A nanobody against an actinomycete antibiotic biosynthesis monooxygenase

The target is an antibiotic biosynthesis monooxygenase from Actinomycetes: MSGAVKVLLYHRTGDVGGIEAAYHRVSRELAGVPGMLGNELLRSRHDPASFVVISTWESTAAFDEWEQGTEHKNTTAPLRPYRDGELARPFGIYEVTARY

The starting nanobody, numbered sequentially like the target, is: QVQLVESGGGLVQVGGSLRLSCVVSGSVSGLYQVGWYRQAPGKRREMVADIFIIDYTDYAGSVKGRFTISRDNAKKTSYLQMNNVKPEDTGVYYCRLDSGGEYWGQGTQVTVSS

The predicted pose of the binder on its target:
């Protein structure tokens, strides 16, 4: 049984170069975070201004430990201007319950 | 059982400052999204500020630059720092938590006097 978690952070911008640069800067600083299995920047093919940063964690505990610390505030700051301000809940946290 | 208790409300003069606190008690996974809402008499409750995972924040246009939302995960507490308050900031301020379910506090009154 997998305890892995996917965390989705929704972003909205017309500045594709800006969010891509911010994503790369953030991701370089995330290297080596305990329990982080990877992350991706996704661009919607339905709405080209809509982006999602999706990260995969080995467990909810791993994500919560990192998120409850203070270091993420500076590390992820470059992405904050691009958050999707039109969504009441601009994030999702999903437990992986099946995988092939 | 999850409970939210707001505190720090009261009387404040125009241009002054006030800090509201929302303490979350009970068993929650985390403070994934904490919001502050306010309601003036005869008006609908409106979003004032939100803070969610990795400290992303959002503000109503009427308070941007004057109010700051923050949280302390170790204390399970969210703060709303209200600076340069205006008469239109008067109302009951409610804390809202989204952590797998929706929870609200009972509110704290803020009254801005001239």
């Amino acid at each position: 049984m997998s305890g892995a978690v996917k965390v989705l952070l929704y972003h909205r911008t017309g500045d594709v170069g800006g969010i891509e640069a911010a994503y790369h800067r953030v991701s370089r600083e995330l290297a080596g975070v305990p329990g982080m299995l990877g992350n991706e920047l996704l661009r919607s093919r339905h709405d080209p201004a809509s982006f999602v940063v999706i990260s995969t964690w080995e467990s909810t505990a791993a994500f919560d430990e990192w998120e409850q610390g203070t270091e993420h505030k500076n590390t992820t700051a470059p992405l904050r201007p691009y958050r999707d301000g039109e969504l009441a809940r601009p994030f999702g946290i999903y437990e992986v319950t099946a995988r092939y | 059982q999850v409970q939210l208790v707001e505190s720090g409300g009261g009387l404040v003069q125009v241009g002054g400052s006030l800090r509201l606190s929302c303490v979350v008690s009970g068993s929650v996974s985390g403070l994934y999204q904490v919001g502050w809402y306010r309601q003036a008499p005869g008006k609908r409750r409106e979003m004032v500020a939100d803070i969610f995972i990795i400290d992303y924040t959002d503000y109503a246009g009427s308070v941007k630059g004057r109010f700051t939302i923050s949280r302390d995960n170790a204390k399970k507490t969210s703060y709303l720092q209200m600076n340069n308050v205006k008469p239109e900031d008067t109302g009951v301020y409610y804390c809202r938590l989204d952590s797998g379910g929706e929870y609200w506090g009972q509110g704290t009154q803020v009254t801005v006097s001239s």

All structures and binding effects described here are computed, and none has been measured.

The first design makes the swap D98→H in the binder's CDR3, where the aspartate forms a salt bridge with target R89. The prediction places it below the starting design, which is kept. Histidine hydrogen-bonds to R89 and rests against it, but a mostly neutral ring is probably a poor substitute for a negative charge.

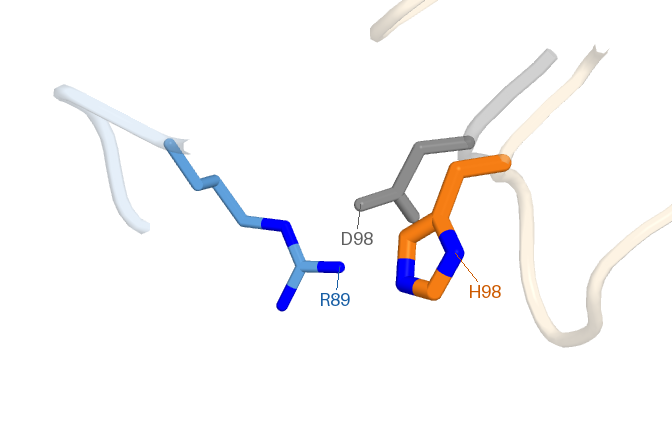
D98→H beside target R89, with the old side chain gray, the new one orange and target residues blue. Only one of the repeated predictions is pictured each time, with dashes for its possible hydrogen bonds; the text goes by what most predictions agree on, which may be fewer bonds.

In CDR2, Y56→F removes the hydroxyl from a tyrosine that hydrogen-bonds to target H11 and packs against H11, R80 and R83. The swap is predicted to leave binding intact, and it is not adopted. Phenylalanine keeps R80 and R83 but loses H11, suggesting that the hydrogen bond adds little.

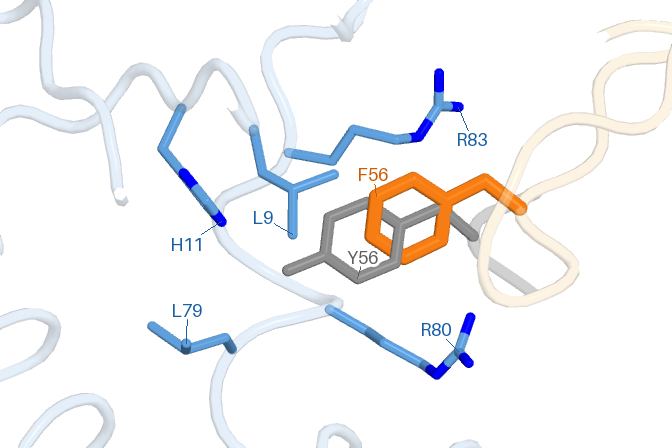
Y56→F among target L9, H11, L79, R80 and R83.

I53→D alters a CDR2 residue lying against target L9, F63, E67 and F91. The computed verdict is that binding deteriorates sharply. No reliable bound arrangement emerges, probably because a carboxylate is costly to bury among hydrophobic side chains and is repelled by E67.

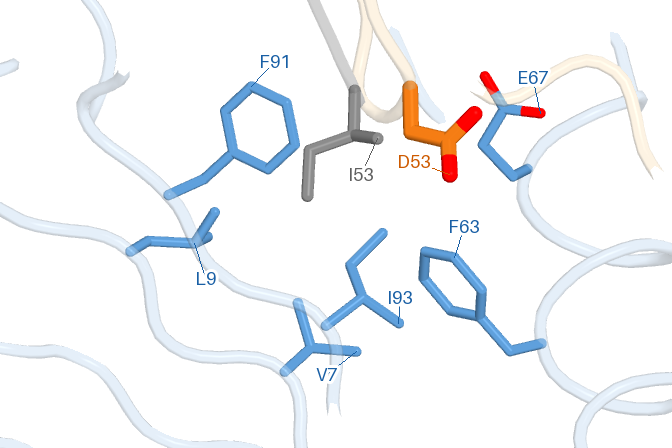
I53→D with target L9, F63, E67 and F91.

The next design combines S29→W in CDR1 with F52→G and T57→L in CDR2. S29 grazes target D64 and Q68, F52 packs against P90 and F91, and T57 makes a backbone hydrogen bond to R83. With these swaps modelled, the binder appears to underperform the best design so far. All three new residues make only glancing contact. Lost packing at position 52 is a plausible cause, although the effects cannot be separated.

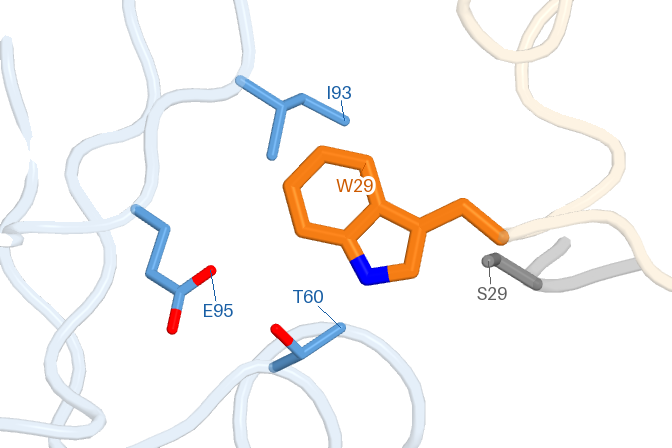
S29→W near target T60, I93 and E95.

D98→E lengthens the binder's acid that pairs with target R89. The prediction puts it level with the best design so far, and aspartate stays. Glutamate preserves the salt bridge, so charge seems to matter more here than reach.

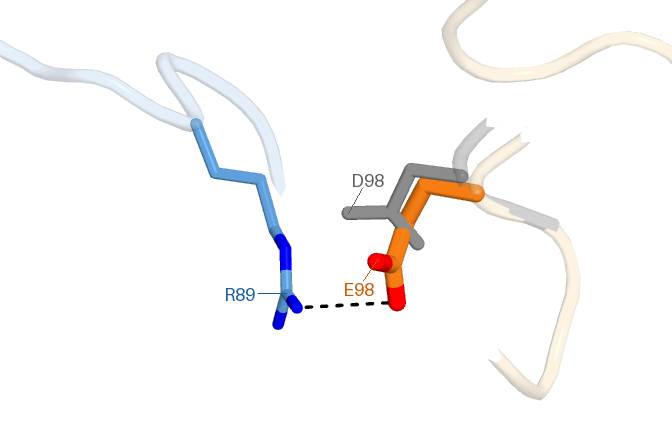
D98→E beside target R89.

F52→M replaces the binder's ring against target P90 and F91 with a flexible hydrophobic chain. Introducing it is expected to raise binding, and this becomes the best design so far. Methionine touches the same two residues. It may fit their surface more comfortably, but the contacts alone do not explain the gain.

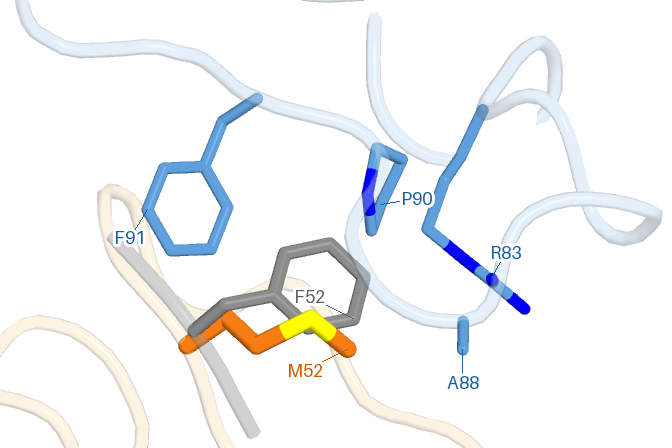
F52→M with target R83, A88, P90 and F91.

Y56→F, T57→L and D98→N are then made together. The tyrosine bonds to target H11 and now packs against R80, R83 and P90, the threonine's backbone bonds to R83, and the aspartate pairs with R89. Here predicted binding falls steeply, and the binder finds no convincing placement. Since Y56→F was tolerated earlier, suspicion falls on the other swaps or on the combination.

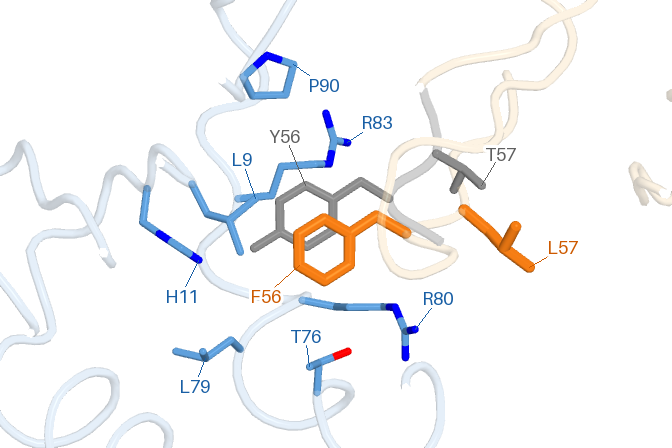
Y56→F and T57→L near target H11, R80, R83 and P90.

Y56→R puts a positive charge in place of the binder's ring among target H11, R80, R83 and P90. With arginine there, the modelled binder falls far short of the best design so far. It has no dependable docked position, plausibly because the two target arginines repel it.

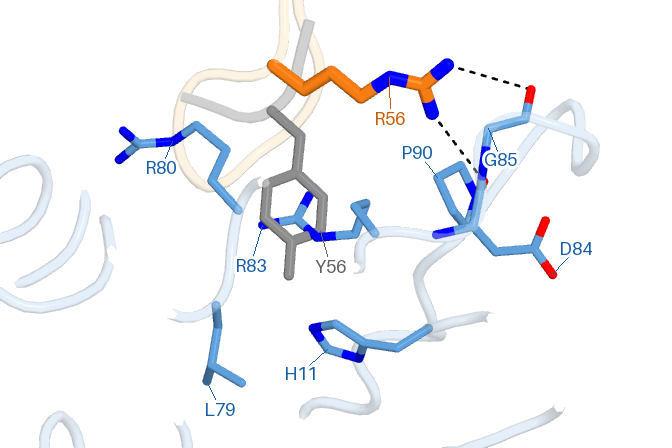
Y56→R among target H11, R80, R83 and P90.

Another design joins S29→R, I53→L and Y56→E. S29 brushes target D64, I53 sits against L9, F63, E67 and F91, and Y56 contacts H11, R80, R83 and P90. The calculation ranks it far below the best design so far and yields no trustworthy complex. An acid might seem suited to the target arginines, but this combination cannot show which swap does the harm.

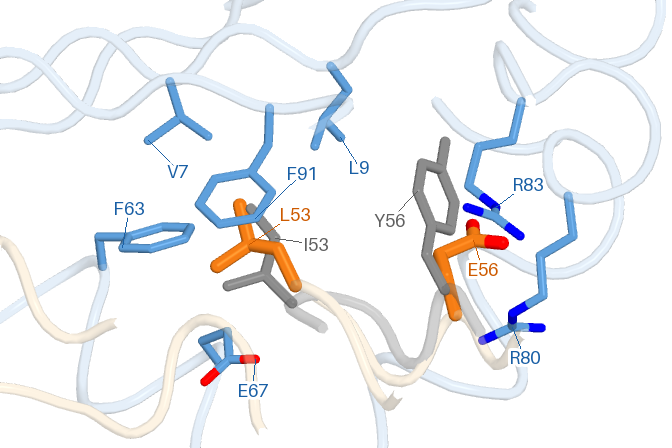
I53→L and Y56→E with target L9, F63, R80, R83 and F91.

Y56→Q offers a neutral polar side chain in place of the tyrosine at target H11, R80, R83 and P90. It is predicted to leave binding about the same and is not carried forward. Glutamine packs only against R83, so an aromatic ring appears dispensable in this design.

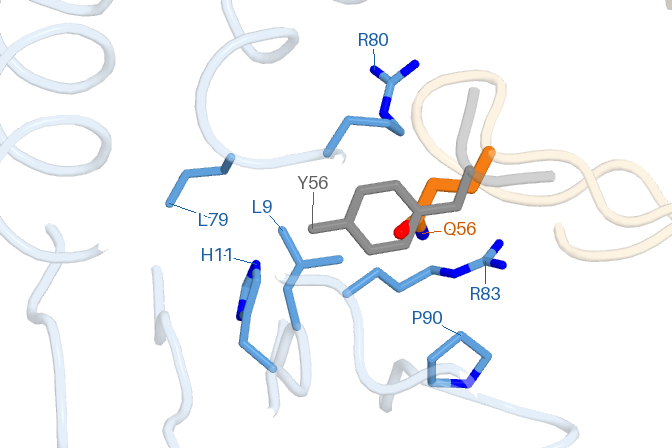
Y56→Q among target H11, R80, R83 and P90.

D58→G removes a CDR2 side chain that forms a salt bridge with target R83. The computed result is that binding improves, making this the best design so far. Glycine scarcely reaches R83, but the binder's D50 takes over the salt bridge, M52 gains contact with R83, and Y56 reaches target L79. Removing one partner may let the arginine settle against a better placed one.

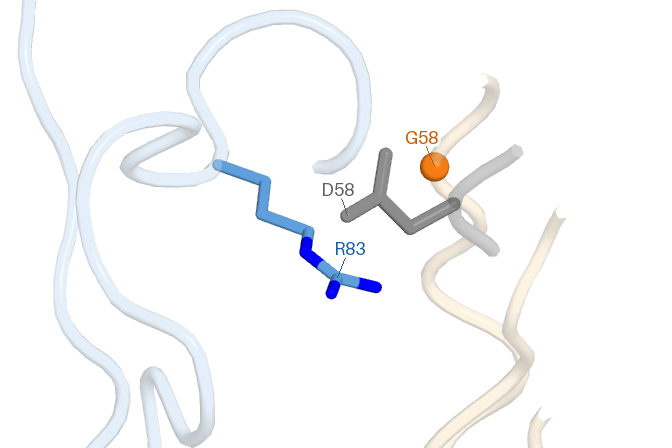
D58→G beside target R83.

The binder's Y56 now packs against target L9, H11, L79, R80 and R83, with a hydrogen bond to H11 and a backbone bond to R83. With Y56→K in place, the model suggests far weaker binding than for the best design so far. No credible complex forms, again consistent with repulsion between positive charges.

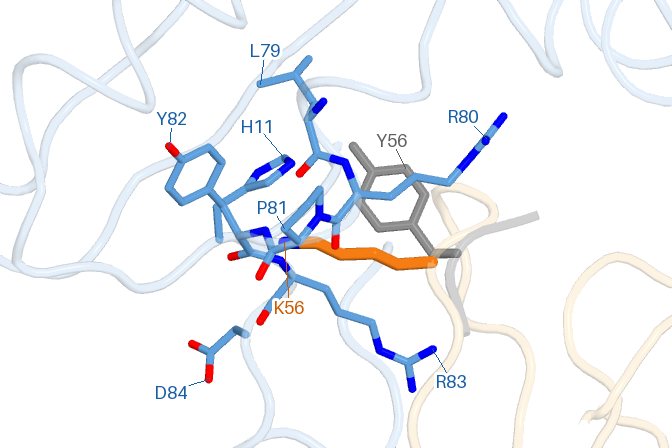
Y56→K laid onto the earlier design's pose, near target H11, L79, R80 and R83.

Y56→R is tried again, now alongside G58, replacing the same tyrosine contacts from target L9 to R83. The prediction places it far below the best design so far. The binding position is again uncertain, so the change around R83 does not seem to make a cation welcome.

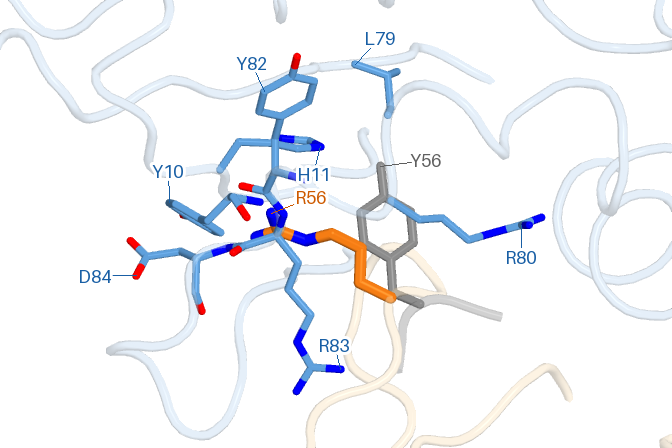
Y56→R laid onto the earlier design's pose, near target H11, L79, R80 and R83.

Q33→S in CDR1 comes next, together with I53→L and D98→E. Q33 bonds to the backbone of target A88 and packs against F91, I53 contacts L9, F63, E67 and F91, and D98 pairs with R89. Introducing all three is expected to lower binding greatly. Serine makes no lasting contact, leucine trades L9 for I93, and glutamate keeps its salt bridge, while the binder's D50 and M52 lose R83. D98→E was harmless earlier, which points tentatively to the other two swaps.

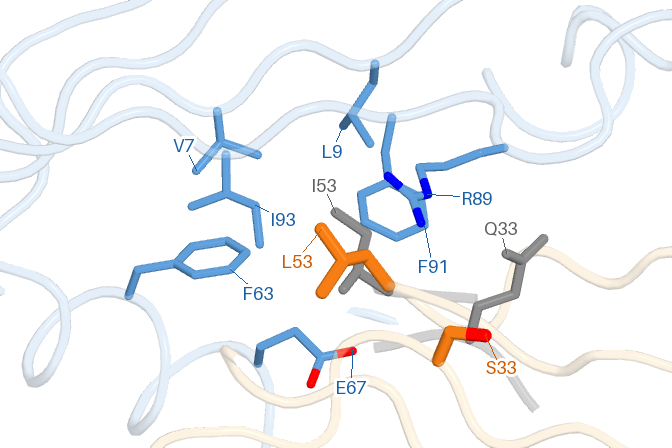
I53→L and Q33→S with target L9, F63, E67, R89, F91 and I93.

D55→Q neutralizes a CDR2 residue that leans on target H72 and forms a salt bridge with K73. In the prediction, binding holds steady, and aspartate is retained. Glutamine only skims E67, H72 and R80, so this salt bridge seems to contribute little, perhaps because water competes for both charges.

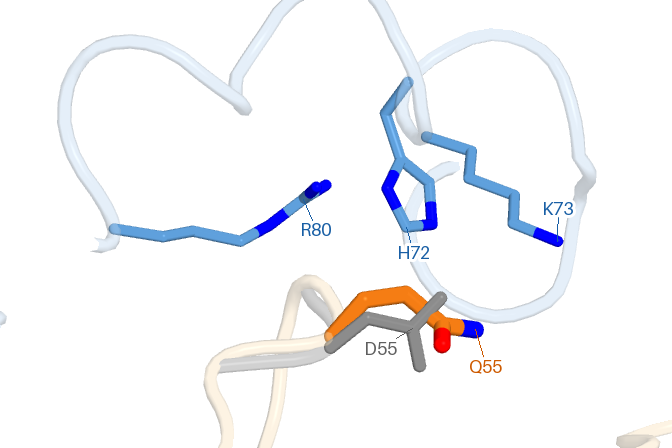
D55→Q near target H72, K73 and R80.

I53→Y enlarges the binder's side chain against target L9, F63, E67 and F91. With tyrosine modelled there, the binder appears much weaker than the best design so far. Yet the ring keeps those contacts, adds V7 and I93, and hydrogen-bonds to the backbone of L8. The contacts do not explain the loss, though crowding or burial of the hydroxyl might.

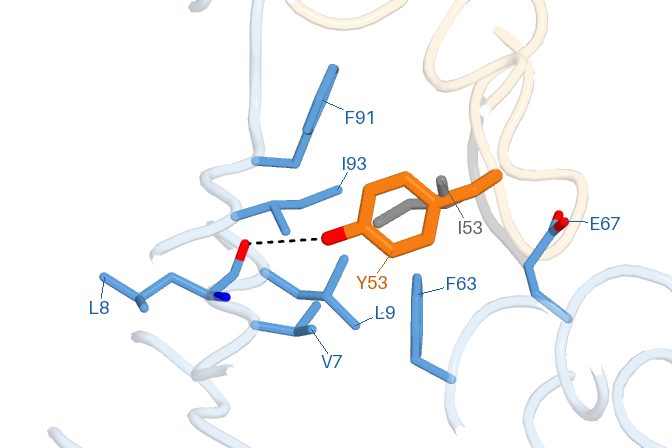
I53→Y among target V7, L8, L9, F63, E67, F91 and I93.

Q33→M and V34→I in CDR1 are combined with I54→F in CDR2. Q33 contacts target A88 and F91, and V34 has no regular target partner. I54 packs against W66, H72 and T76, with backbone bonds to E67 and R80. The calculation ranks this design above the best so far, and all three swaps are kept. Methionine retains F91 but loses the A88 bond, and I34 stays clear of the target. Phenylalanine adds packing with L9, F63 and E67 and a backbone bond to T76. Fuller occupation of this aromatic-lined site is a likely contributor, though no design tests it alone.

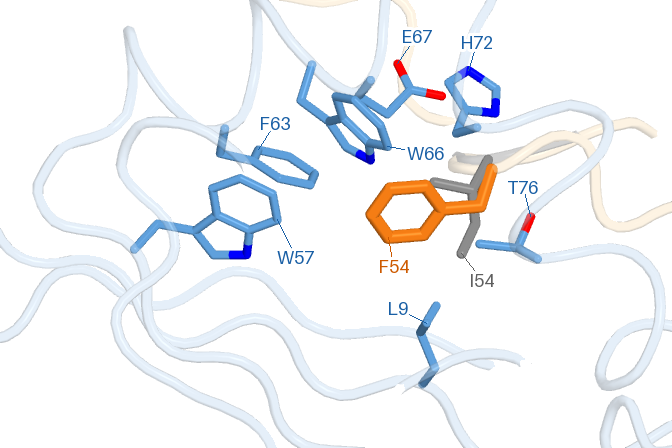
I54→F among target L9, F63, W66, E67, H72 and T76.

D50→Q removes the charge from the CDR2 residue now paired with target R83. Introducing it is predicted to lower binding sharply, so aspartate stays. Glutamine merely grazes A88, and the binder's M52 also loses R83. With D58 gone, D50 probably holds this arginine in place.

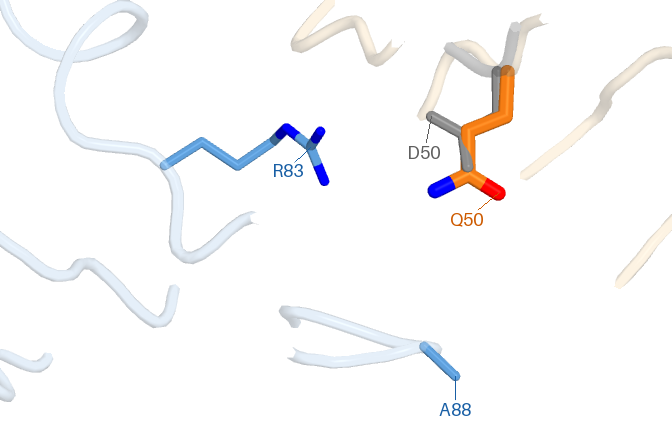
D50→Q near target R83 and A88.

The best design overall carries Q33→M, V34→I, F52→M, I54→F and D58→G. It is predicted to bind far better than the starting nanobody, with a confidently modelled interface.

Its sequence is: QVQLVESGGGLVQVGGSLRLSCVVSGSVSGLYMIGWYRQAPGKRREMVADIMIFDYTGYAGSVKGRFTISRDNAKKTSYLQMNNVKPEDTGVYYCRLDSGGEYWGQGTQVTVSS

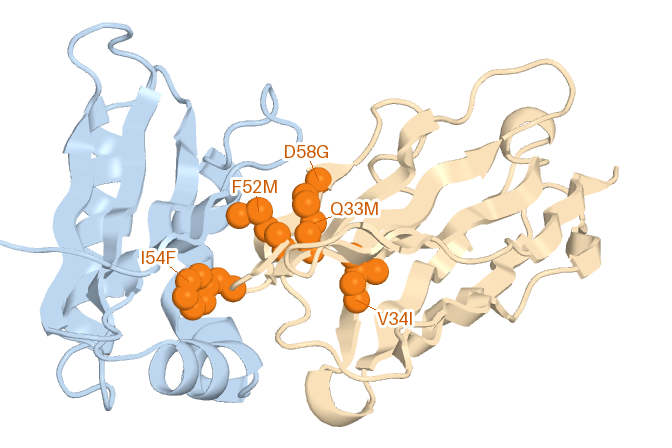
The final complex, with the target pale blue, the binder pale orange and side chains that differ from the start as orange spheres.

The predictions favor a binder whose CDR2 supplies a hydrophobic core. Position 53 suits isoleucine against target L9, F63 and F91, and position 52 suits methionine against R83, P90 and F91. The best design also has phenylalanine at 54, against target F63, W66 and H72, and methionine at 33, against F91, although their benefit is seen only jointly with I34.

Around this core, the predictions favor aspartate at binder position 50 for target R83, with glycine at 58, and either acid at 98 for target R89. The acid at 55 is replaceable, and position 56 accepts tyrosine, phenylalanine or glutamine. The swaps to avoid put a positive charge at 56, put aspartate or tyrosine at 53, or remove the negative charge at 50 or 98.